Researcher: The surface this binder covers is a mostly helical patch of leucines and tyrosines, with a histidine and a proline alongside, on carboxypeptidase YodJ from Bacillota.

The target sequence is: MSKFSILVNRERPLPKGCIPQNLTEPAIPFQAPPGDAKRLLVREAAAAAEKLFARAREEGLCLCGISGYRPYTRQSELYRAALAKNTSMTAVAPPGCSEHQTGLALDVSCPSEDYELEETFALTPEGKWLNTYASHFGFILRYPKGKESVTGFPYEPWHIRYVGDPLALYLSLTGLTLEEYYLL

The starting minibinder, 69 residues long, is: LPGESPSVSRARETFLAQLDALIAKARRKGNADVALYAISGRSYVEHSDISELVPLIRPFIAAIRRKLA

Backbone model:
Amino acid sequence: MSKFSILVNRERPLPKGCIPQNLTEPAIPFQAPPGDAKRLLVREAAAAAEKLFARAREEGLCLCGISGYRPYTRQSELYRAALAKNTSMTAVAPPGCSEHQTGLALDVSCPSEDYELEETFALTPEGKWLNTYASHFGFILRYPKGKESVTGFPYEPWHIRYVGDPLALYLSLTGLTLEEYYLL
Amino acid sequence: LPGESPSVSRARETFLAQLDALIAKARRKGNADVALYAISGRSYVEHSDISELVPLIRPFIAAIRRKLA
């Protein structure tokens, strides 16, 4: 198993005290202000995100980071707020069940989406490029359309997860989720 | 790589040869997407420490081969 292939979902929660080591800020555009944890990724994922974003920029695309690292306590706040609003329980991860707590997950958007996290991101040039090329930088589109019963989360074309290569290439080429890979 | 075991070095050489053949096959078939996967994987195998990843690289190569069958 690669160092970055940890499976986190509703059935495999992280402990409250699980905080990733070597969080760093990648040199990529973010909506969040300096000092916000949303700007942090584990070192290897941060380096890969810089390469991914640099390549997108060379091709005239405008990717923007929205949310990276999120601690357990912040996920607990989001989950409680979603419960108070009667938001679908499948849309918001319980605390410990969010990949953002690993520091390996990054939400990505673009200016034409007004930096929102919407399914329509998949239809933008940025979203289409990301779907094709993320795996060549060690990232997968973690929550693909049509796999909701496998992952336990809705389609999220903005959510990329660092797993490293060649694992990201293999998963993208085969269409396997991490859940399905773990059952092999 | 420097300090790499001879068995890992032989596996790397074998993988690179297999990927070269698959890149050529993908290009002959006009399958640009699969060629790109194979080229990216080849670069990784060539330049990285693969000592713990040999069991993953084999199924990756097999998956490329299946896409080109």
């Amino acid at each position: 198993m690669s160092k970055f292939s940890i499976l986190v979902n509703r059935e495999r929660p992280l402990p409250k005290g699980c905080i990733p080591q070597n969080l760093t800020e990648p040199a990529i555009p973010f909506q969040a202000p300096p000092g916000d944890a949303k700007r942090l990724l584990v070192r290897e994922a941060a380096a890969a995100a810089e390469k991914l974003f640099a390549r997108a920029r060379e091709e005239g695309l405008c990717l923007c980071g929205i949310s990276g690292y999120r601690p357990y306590t912040r996920q607990s706040e989001l989950y409680r707020a979603a419960l108070a609003k009667n938001t679908s329980m499948t849309a918001v991860a319980p605390p410990g069940c969010s990949e953002h707590q690993t520091g390996l997950a990054l939400d990505v958007s673009c200016p034409s989406e007004d930096y929102e996290l919407e399914e329509t991101f998949a239809l933008t040039p940025e979203g289409k490029w990301l779907n094709t090329y993320a795996s060549h930088f060690g990232f997968i589109l973690r929550y693909p359309k049509g796999k909701e019963s496998v992952t336990g989360f809705p389609y999220e074309p903005w959510h990329i997860r660092y797993v490293g290569d060649p694992l990201a290439l293999y998963l993208s080429l085969t269409g396997l989720t991490l859940e399905e890979y773990y059952l092999l | 790589l420097p300090g790499e075991s001879p068995s890992v070095s032989r596996a790397r050489e074998t993988f690179l040869a297999q990927l070269d053949a698959l890149i050529a096959k993908a290009r002959r078939k006009g399958n640009a997407d699969v060629a790109l996967y194979a080229i990216s994987g080849r670069s990784y195998v060539e330049h990285s420490d693969i000592s713990e990843l040999v069991p993953l690289i084999r199924p990756f190569i097999a998956a490329i081969r299946r896409k080109l069958a």

Modeller: Every structure here is computed, and every binding effect is predicted rather than measured. The binder's helix 2 lies against target Tyr133, His136 and parts of the stretch from Asp165 to Leu173. Its helix 3 covers target Pro166, Leu167, Leu169, Tyr170 and Leu173. Each variant is made from, and compared with, the best design so far, which we call the template.

Researcher: Binder Asn31 sits in a loop, with no stable target contact. After p.Asn31Asp, how well does the design bind?

Modeller: Better, by prediction, so this becomes the template. Asp31 also stays clear of the target, although binder Leu53 now meets target Ser2. The added negative charge may act indirectly; the contacts give no clear reason.

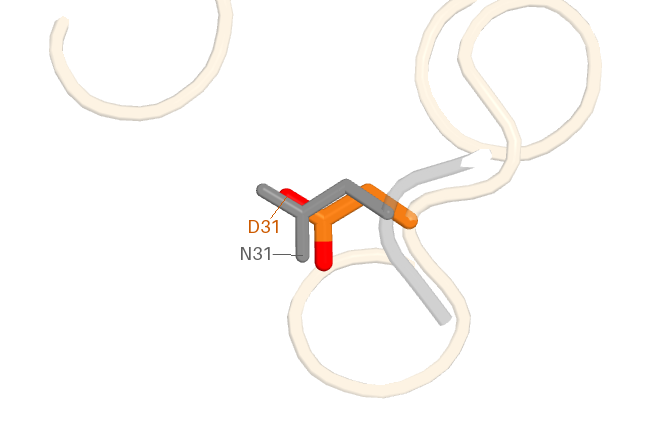
The p.Asn31Asp site, with no target residue near enough to draw; close-ups show the old side chain in gray, the new in orange and target residues in blue. Throughout, dashed lines are the polar contacts of just the one model drawn; the text counts only contacts that most of the models share.

Researcher: Leu36, in binder helix 2, rests against target Tyr133 and His136. Is binding stronger or weaker with p.Leu36Ile?

Modeller: Much weaker in the model. Ile36 only grazes His136, and binder Tyr37 and Ser40 lose their packing against that histidine. Branching nearer the backbone probably spoils the fit that leucine has.

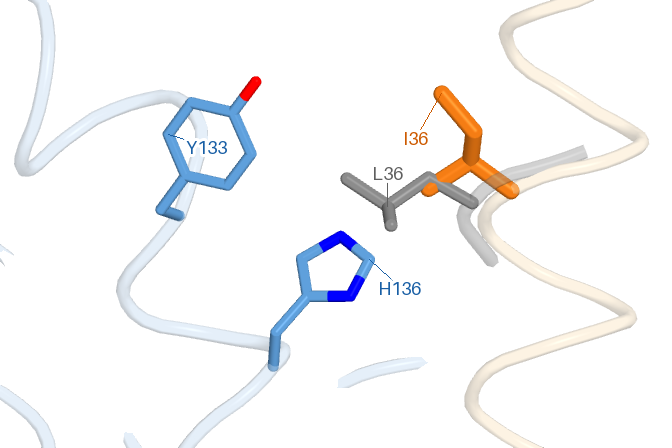
The p.Leu36Ile edit with target Tyr133 and His136.

Researcher: Pro59, in binder helix 3, touches target Tyr170. Is binding worse or better with p.Pro59Ala?

Modeller: Predicted binding is better, and the edit joins Asp31 in the template. Alanine still touches Tyr170, so the benefit may lie in the helix itself, which gains a backbone hydrogen-bond donor that proline lacks.

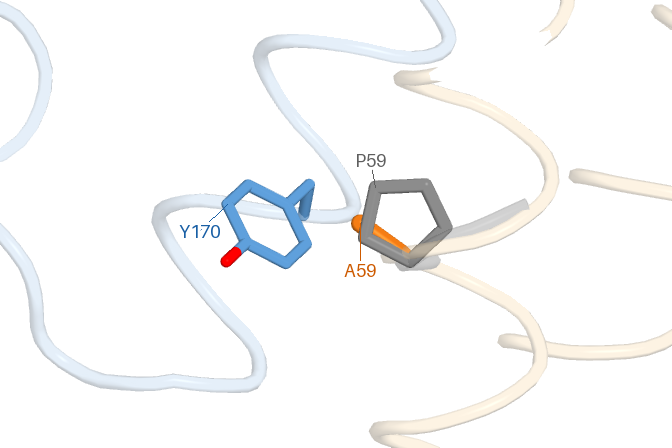
The p.Pro59Ala edit with target Tyr170.

Researcher: Phe60, in the same helix, covers target Leu169, Tyr170 and Leu173. Does p.Phe60Met improve or worsen binding?

Modeller: Neither; the prediction looks neutral, so the template stays. Met60 keeps only Leu169, but binder Ile57 now reaches target Pro166, and binder Ile64 reaches Leu173. These hydrophobic neighbours may compensate for the missing ring.

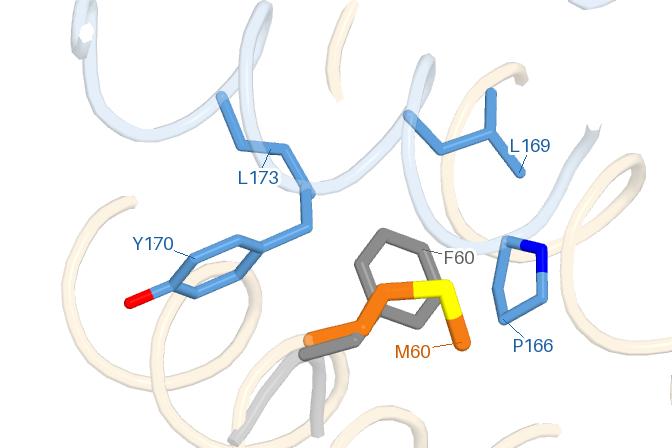
The p.Phe60Met edit with target Pro166, Leu169, Tyr170 and Leu173.

Researcher: The template's Ala59 lies against target Tyr170. How well does it bind after p.Ala59Val?

Modeller: About as well as before, by prediction, so alanine stays. Valine keeps the Tyr170 contact, and its extra bulk apparently adds little.

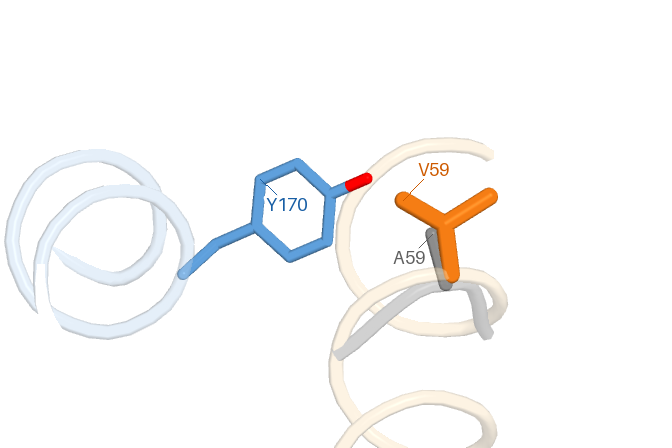
The p.Ala59Val edit with target Tyr170.

Researcher: Tyr44, in binder helix 2, leans on target Asp165 and Pro166. Which word fits binding with p.Tyr44Asn, stronger or weaker?

Modeller: Weaker, by a large predicted margin. The binder sits differently, with Asn44 touching target Leu173 and hydrogen-bonding to its backbone. Aromatic rings pack well against proline, so the tyrosine may help fix the original orientation.

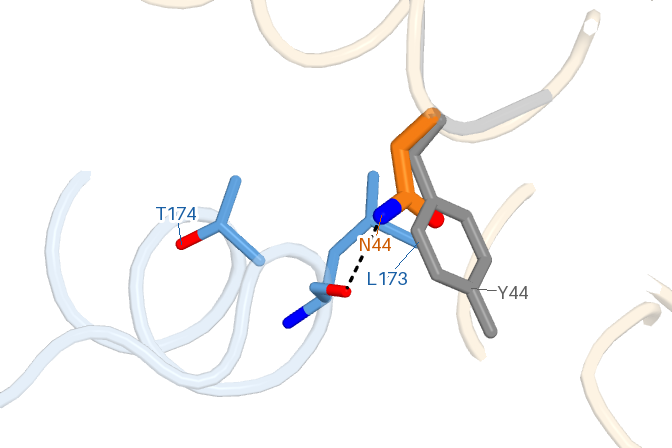
The p.Tyr44Asn edit with target Leu173 and Thr174, the old binder overlaid on the new pose.

Researcher: Binder Glu52 is a loop residue with no lasting target contact. Is binding worse or better with p.Glu52Tyr?

Modeller: Neither; it is predicted to be about unchanged, and the edit is left out. The tyrosine finds no steady partner either, which probably explains why.

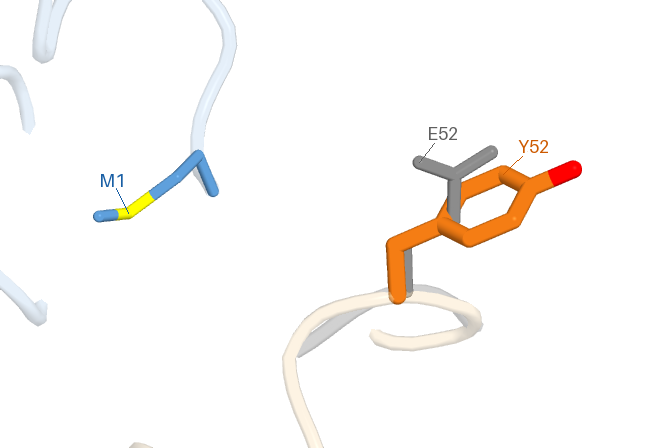
The p.Glu52Tyr edit with target Met1.

Researcher: Ser40, in binder helix 2, touches target His136 and Leu169 and hydrogen-bonds to the histidine. Can you tell me whether p.Ser40His improves or worsens binding?

Modeller: It looks neutral in the model, so serine stays. His40 loses Leu169 but still touches and hydrogen-bonds to His136, suggesting that either polar side chain can serve.

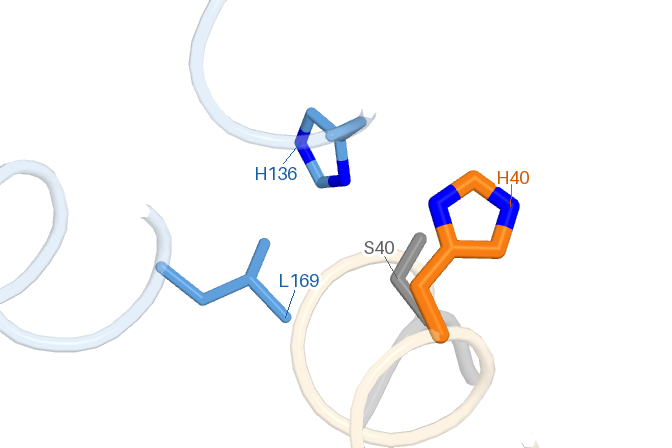
The p.Ser40His edit with target His136 and Leu169.

Researcher: Back to binder Phe60, over target Leu169, Tyr170 and Leu173. After p.Phe60Trp, how well does the design bind?

Modeller: Far less well, the prediction says. Trp60 keeps Leu169 and Tyr170 but loses Leu173, while binder Ala63 comes away from Tyr170. Since flexible methionine is tolerated with fewer contacts, the likely problem is tryptophan's rigid bulk.

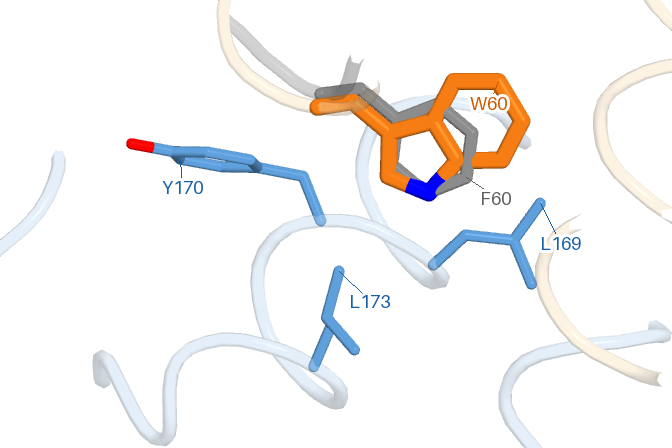
The p.Phe60Trp edit with target Leu169, Tyr170 and Leu173.

Researcher: Lys67, late in binder helix 3, lies against target Leu173. Stronger or weaker with p.Lys67Trp?

Modeller: Predicted binding is much weaker. The binder takes another orientation, with Trp67 against target Pro166. Lysine's slender hydrocarbon stem may fit beside Leu173 where a broad ring cannot.

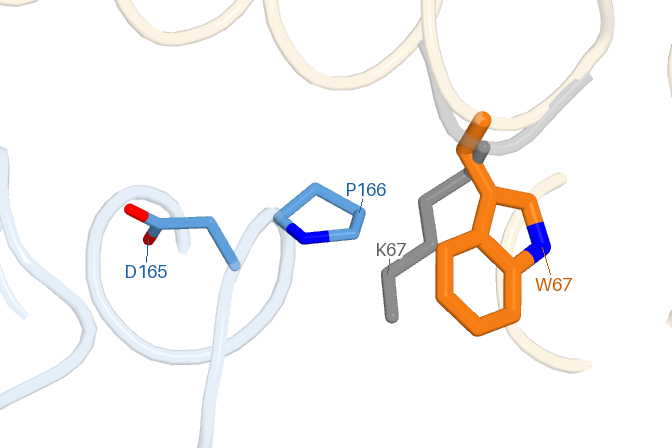
The p.Lys67Trp edit with target Asp165 and Pro166, the old binder overlaid on the new pose.

Researcher: Ala63, in binder helix 3, nestles against target Tyr170 and Leu173. Is binding worse or better with p.Ala63Ser?

Modeller: Far worse, as modelled. Serine merely brushes those residues and target Thr174. Its hydroxyl probably suits this hydrophobic spot poorly, and serine also favors helices less than alanine does.

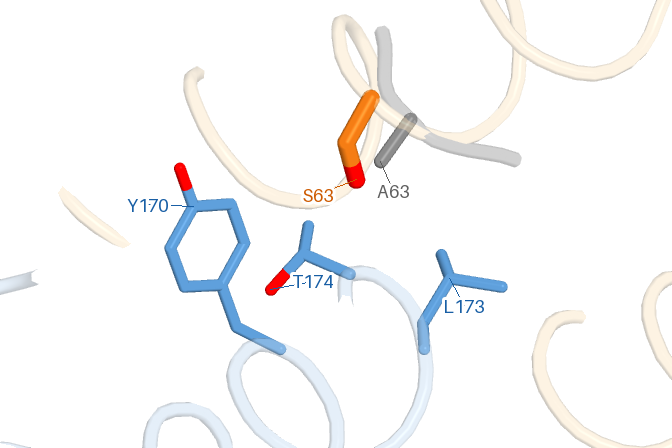
The p.Ala63Ser edit with target Tyr170, Leu173 and Thr174.

Researcher: Tyr37, in binder helix 2, contacts target His136, Leu169, Ser172 and Leu173, hydrogen-bonding to Ser172. Does p.Tyr37Ile improve or worsen binding?

Modeller: Neither, by prediction, so tyrosine stays. Ile37 retains only His136 and Leu169, and binder Leu36 loses target Tyr133 and His136. Binder Ile64 gains Leu173, which may partly offset those losses.

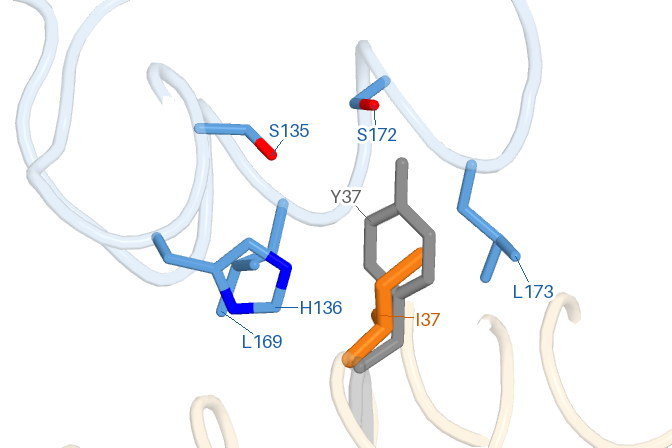
The p.Tyr37Ile edit with target Ser135, His136, Leu169, Ser172 and Leu173.

Researcher: Leu56, in binder helix 3, sits among target Pro166, Leu167 and Tyr170. How well does the p.Leu56Glu variant bind?

Modeller: It is expected to bind far less well. Glu56 keeps Pro166 and hydrogen-bonds to the backbone of target Met1, but loses Leu167 and Tyr170. Binder Ala59 and Ala63 also part from target Tyr170 and Leu173, respectively. A charge is probably costly in this nonpolar niche.

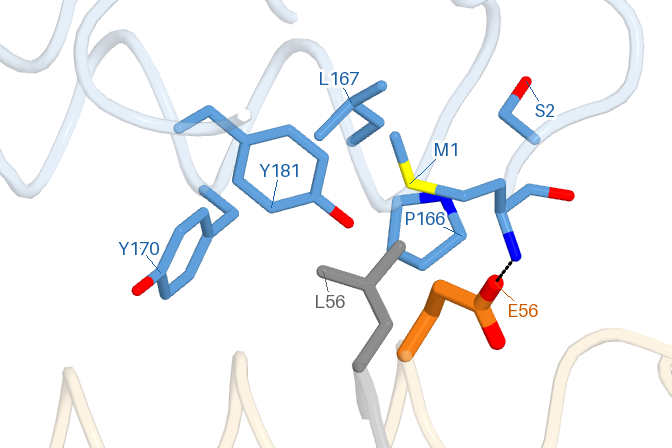
The p.Leu56Glu edit with target Met1, Pro166, Leu167 and Tyr170.

Researcher: With p.Leu56Gly, the same side chain is removed from among target Pro166, Leu167 and Tyr170. Stronger or weaker?

Modeller: Much weaker in the prediction. Glycine hardly reaches Pro166, and the same alanine contacts disappear. No charge is introduced here, so losing leucine's hydrophobic bulk plausibly hurts both variants. Glycine may also loosen the helix.

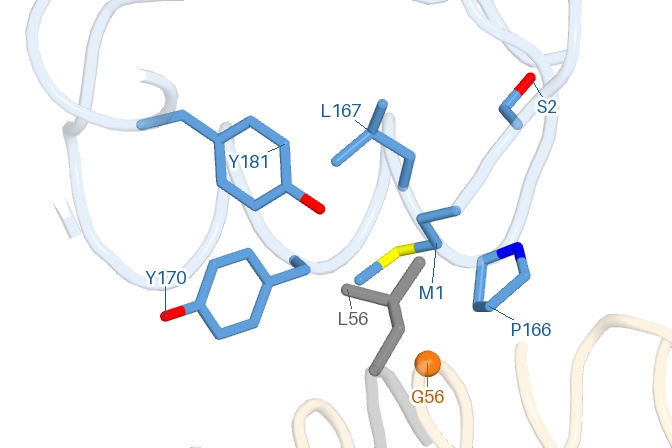
The p.Leu56Gly edit with target Met1, Pro166, Leu167 and Tyr170.

Researcher: Gly41, in binder helix 2, just skims target Leu169. Is binding worse or better with p.Gly41Leu?

Modeller: Neither; computed binding is about the same, and glycine stays. Binder Leu41 and Phe60 both gain target Pro166, but binder Leu36 loses target Tyr133, and binder Tyr37 and Ser40 lose packing against target His136. Gains and losses seem to cancel.

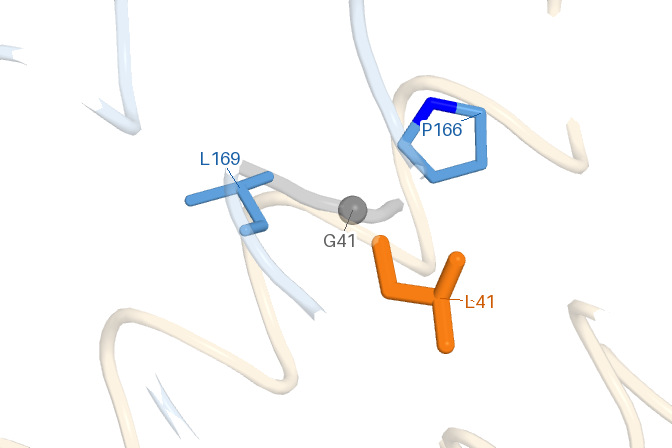
The p.Gly41Leu edit with target Pro166 and Leu169.

Researcher: Binder Tyr37 touches target His136, Leu169, Ser172 and Leu173, with that hydrogen bond to Ser172. Can you tell me whether p.Tyr37Phe improves or worsens binding?

Modeller: It worsens predicted binding greatly. Phe37 touches the same residues without the hydrogen bond. Yet isoleucine also lacks that bond and is tolerated, so the contacts leave this partly unexplained. Perhaps a ring beside Ser172 needs its hydroxyl, whereas a smaller side chain allows repacking.

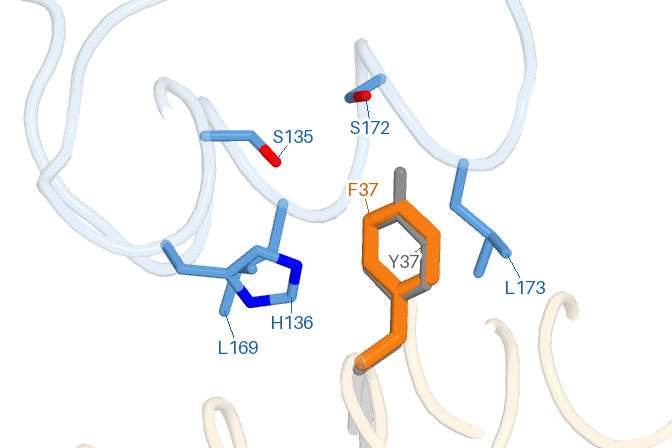
The p.Tyr37Phe edit with target Ser135, His136, Leu169, Ser172 and Leu173.

Researcher: Which design is best overall?

Modeller: The template carrying p.Asn31Asp and p.Pro59Ala. It is predicted to bind far better than the starting design, and its interface is modelled with confidence.

Its sequence is: LPGESPSVSRARETFLAQLDALIAKARRKGDADVALYAISGRSYVEHSDISELVPLIRAFIAAIRRKLA

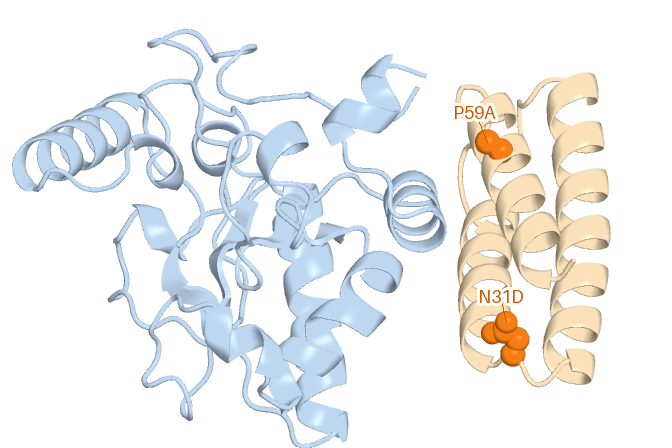
The whole final complex, with the target pale blue, the binder pale orange and the side chains from p.Asn31Asp and p.Pro59Ala as orange spheres.

Researcher: What does this target want from a binder?

Modeller: The predictions favor closely fitted nonpolar cover over target Pro166, Leu167, Leu169, Tyr170 and Leu173. On binder helix 3, that means leucine at 56, alanine or valine at 59, phenylalanine or methionine at 60, alanine at 63 and slender lysine at 67. On helix 2, they favor Leu36 against target Tyr133 and His136, tyrosine or isoleucine at 37, a hydrogen-bond partner for His136 at 40, and Tyr44 over target Pro166. Away from the interface, they prefer aspartate at binder position 31.

They argue against isoleucine at binder position 36, phenylalanine at 37, asparagine at 44, glutamate or glycine at 56, proline at 59, serine at 63, and bulky tryptophan at 60 or 67.